# Substitutions in a minibinder against a mycobacterial sigma factor domain

The target was an RNA polymerase sigma factor 70 region 4 type 2 domain-containing protein from Mycobacteriaceae, possibly just one domain of it.

Target sequence: MDSGKPAADRETMAGAPRHLAPGRAAVAAALTQLPVEQRDLLRRAYYDGWSTQQIAADLEMAEVSVKTQLHYALRALQQGLQSVRTLP

Starting minibinder, 64 residues: ASKKSRNRRWLRRQLRKIFKAEAEIVKERIKENMDVSDDEAEEIIEKIVEMMLDDFDELIEEFR

Backbone model:
């Protein structure tokens, strides 16, 4: 019979245990679930800092279409975050 | 320069809203597990949202 004490490891994230809140893995899963084209748009606009006009020119799209696709990408990201909670 | 900042700022605002909506779902569990008020749980949620934004910044760079 093992007499070892279990490690009560309480990792805090902004004062909350990490198992109570969405974490890095959830964000990574949501990004992985995005269609590659939508993830590329987010990277160009957010990380690379491209203007909507620059993206539109490079992808040969109307500027308003780039804005629409960015909204779709954000919605898909939100749906990806939600999908983990709805798994049976 | 200014358009670059505008897109990033706008996207960060939208991401903050999305991440807050997810963090709010666990608000009752936070209150129960930490024995904190509703207002205190909201402060914790705001910090969780900031951490998720930092995670997004790092992860979007890694996905190429």
């Amino acid at each position: 019979m093992d007499s070892g004490k279990p490690a009560a490891d309480r990792e805090t994230m902004a004062g909350a245990p990490r198992h109570l809140a969405p974490g890095r893995a959830a964000v990574a899963a949501a990004l992985t679930q995005l269609p590659v084209e939508q993830r590329d748009l987010l990277r160009r606009a957010y990380y690379d800092g491209w203007s909507t006009q620059q993206i539109a020119a490079d992808l040969e799209m109307a500027e308003v279409s780039v804005k629409t696709q960015l909204h779709y990408a954000l919605r898909a990201l939100q749906q990806g975050l939600q999908s983990v909670r709805t798994l049976p | 320069a200014s358009k670059k900042s505008r897109n990033r700022r706008w996207l960060r605002r939208q991401l903050r809203k999305i991440f807050k909506a997810e963090a709010e779902i666990v608000k009752e569990r936070i209150k129960e597990n930490m024995d904190v008020s509703d207002d205190e749980a909201e402060e914790i949620i705001e910090k969780i949202v900031e951490m998720m934004l930092d995670d997004f910044d790092e992860l979007i760079e890694e996905f190429r």

The site was largely helical. Binder helix 1 lay against target A45, Y46, L70, L74 and L81, while helix 2 ran past target R24, V27, L31, R39, R43 and Y47.

All structures and outcomes here were predicted by computer, and none was checked by experiment. Each candidate was made from, and compared with, the best design so far, called the template. Substitutions always refer to the binder.

## 1. A21Y/F63M

Binder A21 in helix 1 had grazed target Q78, and F63, near the end of helix 2, had rested on target L31 and R39. The candidate came out ahead in the prediction and became the template. Y21 only brushed target R85, whereas M63 kept both partners and added target A28. Binder I60 also reached target R39. Flexible methionine may have fitted this patch better, though neither substitution was tested alone.

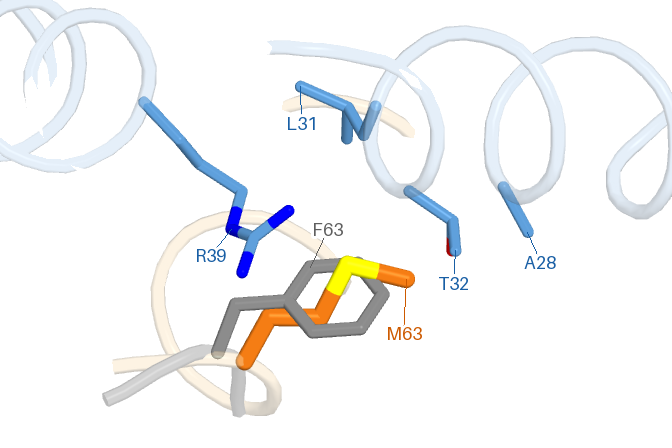
F63M beside target A28, L31 and R39, with the old side chain gray, the new one orange and target residues blue. Only one of the repeated predictions is pictured each time, with dashes for its possible hydrogen bonds; only those that persist from model to model count as bonds in the text.

## 2. Q14M/E61R

In the template, Q14 touched target L74 and E61 touched target Y47. The prediction put this candidate about level, so the template stayed. Both new side chains kept those partners; binder W10 gained target K67 and I60 lost target R39. Neither position seemed to depend on its original polar group.

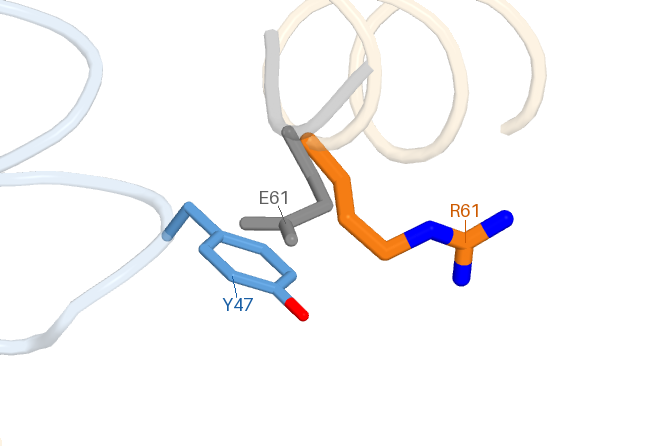
E61R next to target Y47.

## 3. L11Y/E58K

Binder L11 had sat among target A45, Y46 and L74, and E58 had formed a salt bridge with target R24. This pair came out far behind. Y11 traded target L74 for L70, binder W10 lost target H71 and L74, and K58 found no lasting partner. The larger ring may have crowded helix 1, and the reversed charge probably suited the arginine poorly.

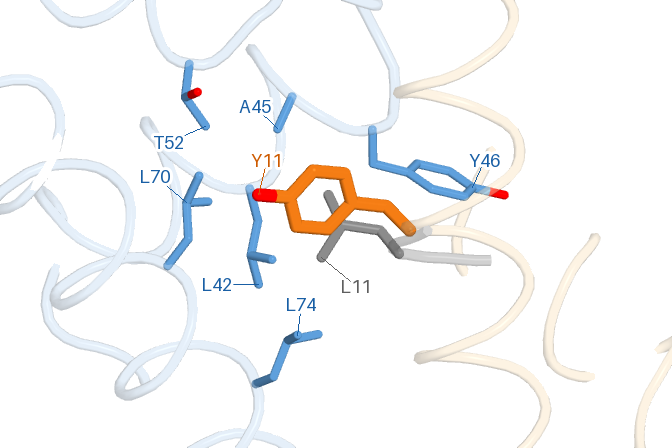
L11Y among target A45, Y46, L70 and L74.

## 4. R6A/D55A

Binder R6 had made no stable contact, while D55 had lain against target R24 in a salt bridge. The candidate fell behind in the prediction. A6 remained free, and A55 touched target R24 and V27 but could not pair charges. The missing salt bridge was the likelier cause.

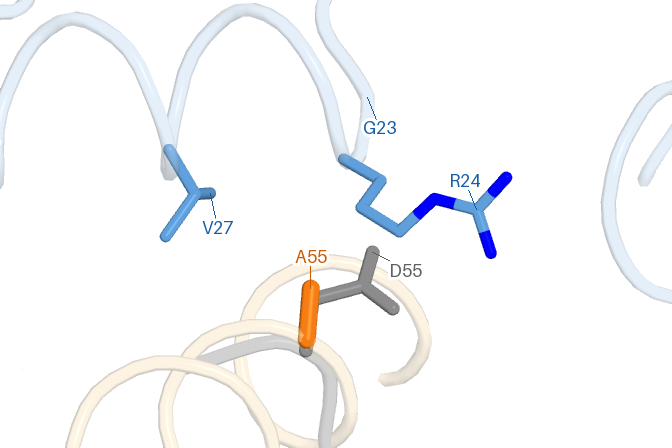
D55A near target G23, R24 and V27.

## 5. R8F/E22W/I48M

Binder R8 had leaned on target Y46 and hydrogen-bonded to its backbone. E22 had touched target L81 and paired with target R85, and I48 had met target A21. The candidate came out ahead and replaced the template.

The pose shifted. F8 lay on target Y46, M48 moved to target L20, and W22 spanned target P22, G23, A26 and L81, hydrogen-bonding to the L81 backbone. Binder F19 gained target V27, while V26 and N33 left target L20. Burying the broad indole ring plausibly outweighed the lost salt bridge, but the gain belonged to the substitutions together.

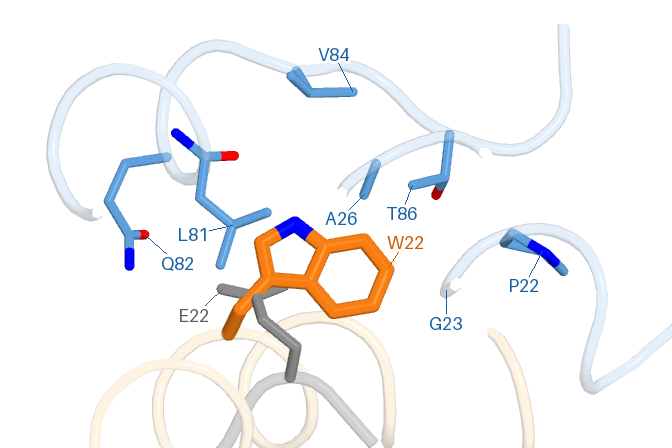
E22W with target P22, G23, A26 and L81.

## 6. M34L/F56I

Binder M34 had touched target H19, and F56 had nestled against target V27, L31 and Y46. The prediction placed the candidate far behind. Both replacements kept their partners, and only the contact of binder I60 with target R39 disappeared, so the contacts explained little. Isoleucine may have filled the hydrophobic space less fully than phenylalanine.

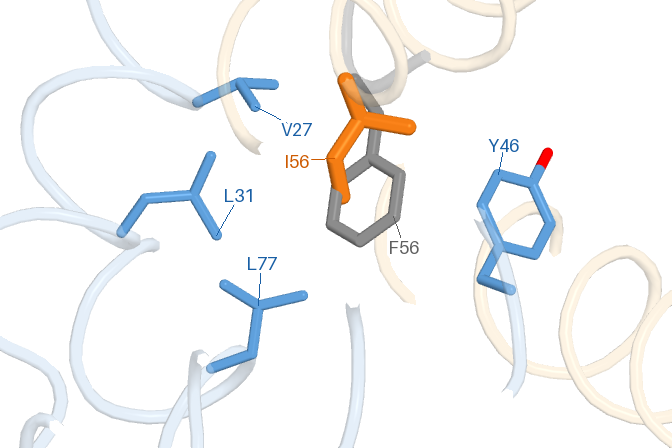
F56I among target V27, L31, Y46 and L77.

## 7. L11R/F56V/L59F

Binder L11 had contacted target A45, Y46 and L74; F56, target V27, L31 and Y46; and L59, target V27 and A28. This combination finished far behind. No reliable pose emerged, so new contacts could not be read. A charge in a nonpolar patch and the resized helix 2 side chains were both possible causes.

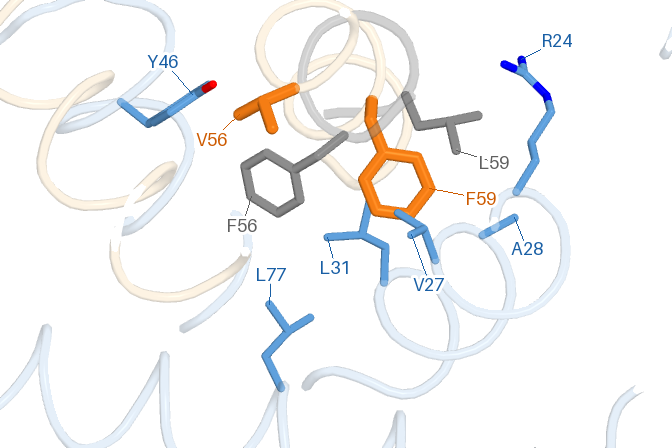
L59F and F56V overlaid on the template's pose, near target V27, A28, L31 and Y46.

## 8. N33Y/M51D/M52Q

Binder N33 had lacked a steady partner, M51 had rested on target L20, and M52 had covered target G23 and V27. The candidate came out behind. Y33 reached target A16 and L20, D51 lost contact, and Q52 hydrogen-bonded to the backbone of target P22. Binder W22 slipped off target G23 and A26. The new contacts apparently did not repay the lost nonpolar packing.

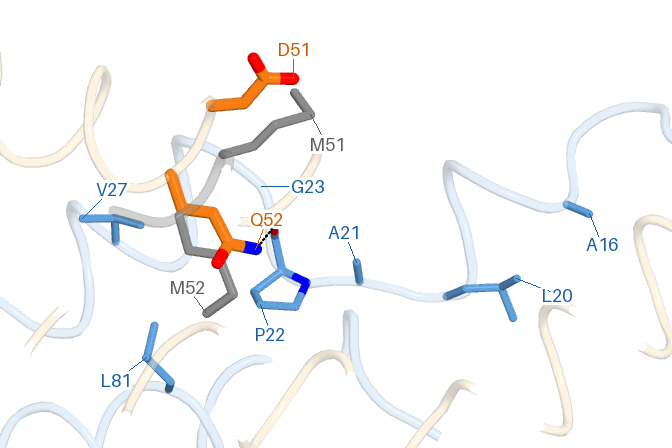
M52Q and M51D near target L20, P22, G23 and V27.

## 9. S2N/M51S

S2, in the binder's opening loop, had skimmed target D48 and G49, and M51 had touched target L20. The result was roughly a tie, and the template was kept. N2 stayed marginal, S51 only grazed target L20, and binder K47 lost that leucine. Packing from position 51 therefore seemed dispensable.

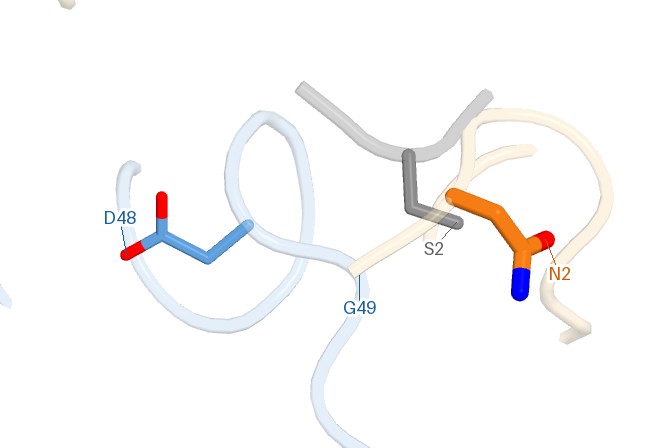
S2N beside target D48 and G49.

## 10. F8I/W10H/M63E

Binder F8 had lain on target Y46, W10 across target K67, L70, H71 and L74, and M63 against target A28, L31 and R39. In the prediction the candidate dropped far behind. It could not be placed on the target with confidence. Smaller side chains on helix 1, or a carboxylate beside target A28 and L31, may have undermined the packing.

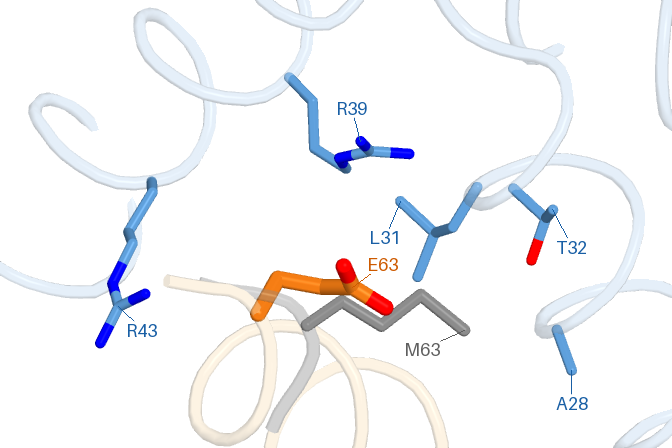
M63E near target A28, L31, R39 and R43.

## 11. N7Y/W22Q

Binder N7 had touched target A45 and hydrogen-bonded to target T52 and the W50 backbone. W22 had bridged target P22, G23, A26 and L81. These substitutions came out far behind. Y7 lay on target T52 and L70 without the hydrogen bonds, Q22 kept only packing against target L81, and binder W10 lost target K67 and L70. Losing either the polar anchor or the indole surface could have been responsible.

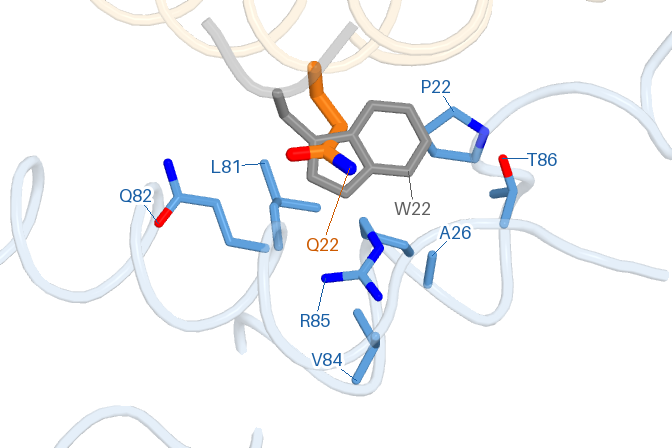
W22Q with target P22, A26 and L81.

## 12. L11M/I60D/E61I

Binder L11 had sat against target A45, Y46 and L74, I60 against target R39, R43 and Y47, and E61 against that same tyrosine. The candidate ended far behind the template. M11 added target L42 and L70, but D60 kept only target Y47 and I61 had no stable contact. Position 60 seemed to need nonpolar bulk along the arginine stems more than an opposite charge, although it was not changed alone.

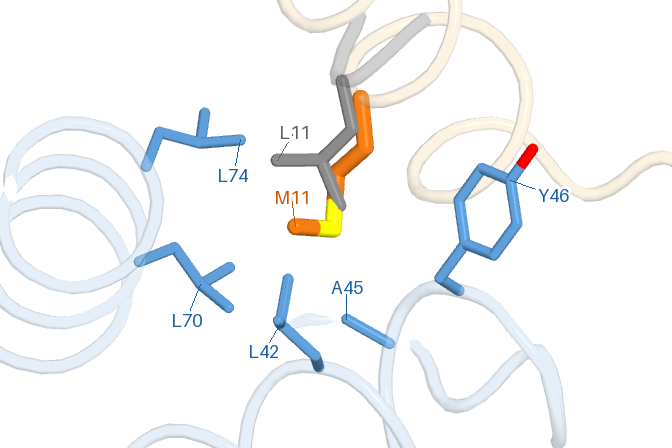
L11M among target L42, A45, Y46, L70 and L74.

## 13. N33I/I60E/E61F

Binder N33 had been free, I60 had met target R39, R43 and Y47, and E61 had also touched target Y47. The prediction left this candidate far behind, with no trustworthy pose to inspect. An acid at position 60 was again a suspect, as was a hydrophobic residue at 61; candidate 12 shared both features.

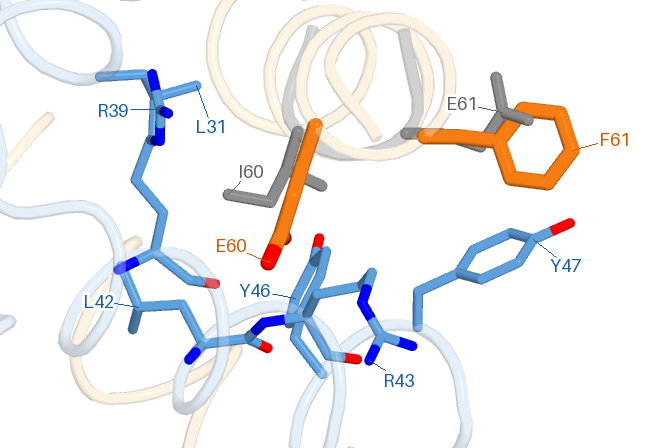
I60E and E61F near target R39, R43 and Y47.

## 14. F8Y/F56I/M63H

Binder F8 had contacted target Y46; F56, target V27, L31 and Y46; and M63, target A28, L31 and R39. The trio came out far behind. Y8 stayed on target Y46, but I56 lost target L31, and H63 made only a backbone hydrogen bond to target R39. Binder D57 lost its hydrogen bond to target Y46. Thinner packing around target L31 was a plausible reason, consistent with candidate 6.

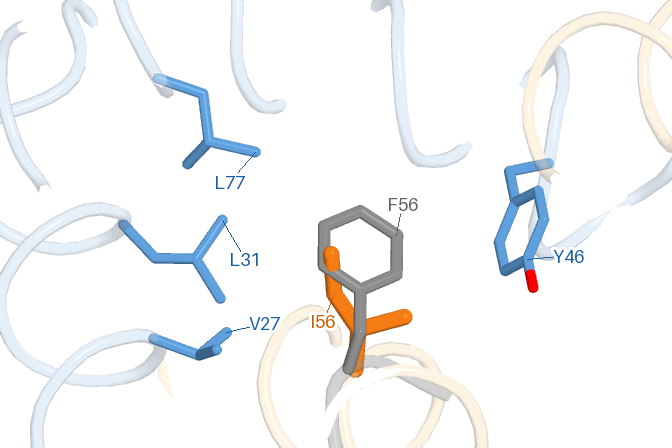
F56I beside target V27, L31, Y46 and L77.

## 15. F8I/Y21S/K47L

Binder F8 had rested on target Y46, Y21 had brushed target Q78 and Q82, and K47 had touched target L20. This candidate landed far behind in the prediction. I8 moved to target G49, S21 lost contact, and L47 stayed on target L20. Binder N7 lost target A45 and its hydrogen bond to target T52. The branched isoleucine may have unsettled the start of helix 1, though its effect was not isolated.

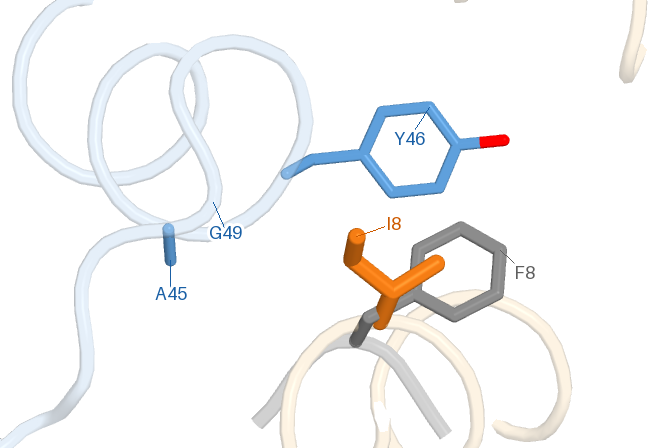
F8I near target A45, Y46 and G49.

## 16. S5D/R12F

Binder S5 had touched target G49 from the opening loop, and R12 had both packed against and hydrogen-bonded to target Y46. The candidate came out behind. D5 had no steady partner, F12 scarcely reached target Y46, and binder D57 also lost its hydrogen bond there. Depriving that tyrosine of polar partners probably contributed.

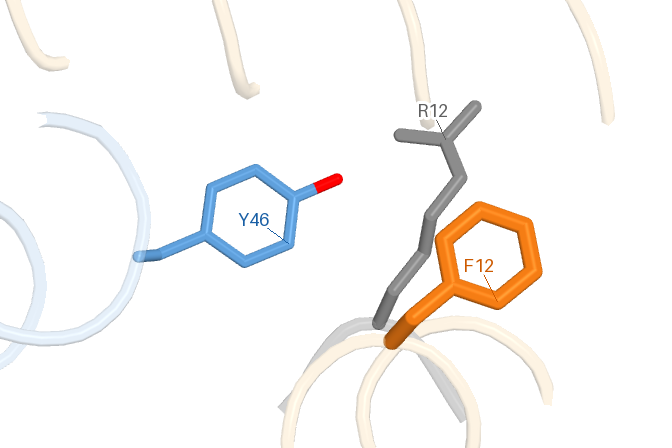
R12F beside target Y46.

## The final design

Candidate 5 was the best overall, carrying R8F/A21Y/E22W/I48M/F63M. It came out far ahead of the starting design in the prediction, with a confidently modelled interface.

Final sequence: ASKKSRNFRWLRRQLRKIFKYWAEIVKERIKENMDVSDDEAEEIIEKMVEMMLDDFDELIEEMR

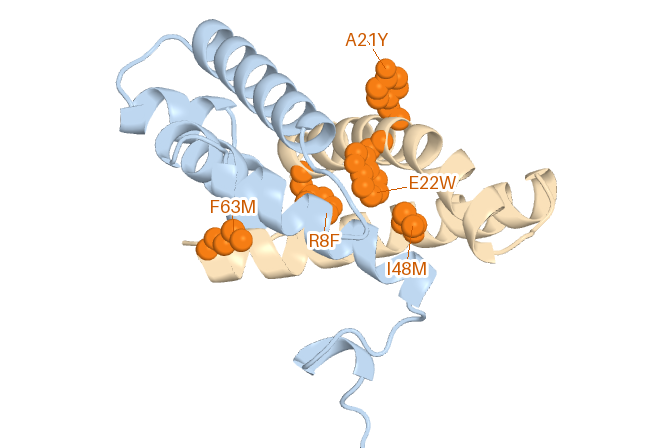
The final complex, with the target pale blue, the binder pale orange and side chains that differ from the start as orange spheres.

## What the target wanted from a binder

Because substitutions came in groups, preferences at single positions remained inferences. On binder helix 1, the predictions favored a small hydrogen-bonding N7 by target T52, aromatic F8 on target Y46, and broad W10 with compact L11 around target L74. They also favored R12 as a polar partner for target Y46, and a large W22 between target P22 and L81.

On helix 2, they favored hydrophobic M52, F56, L59 and M63 along target V27, A28 and L31, with I60 against target R39, R43 and Y47. Acidic D55 and E58 suited target R24. Binder positions 2, 14, 51 and 61 each tolerated a replacement.

The predictions argued against bulk or charge at binder position 11, a smaller side chain at 56, acids at 60 or 63, and giving up the polar contacts with target R24, Y46 and T52.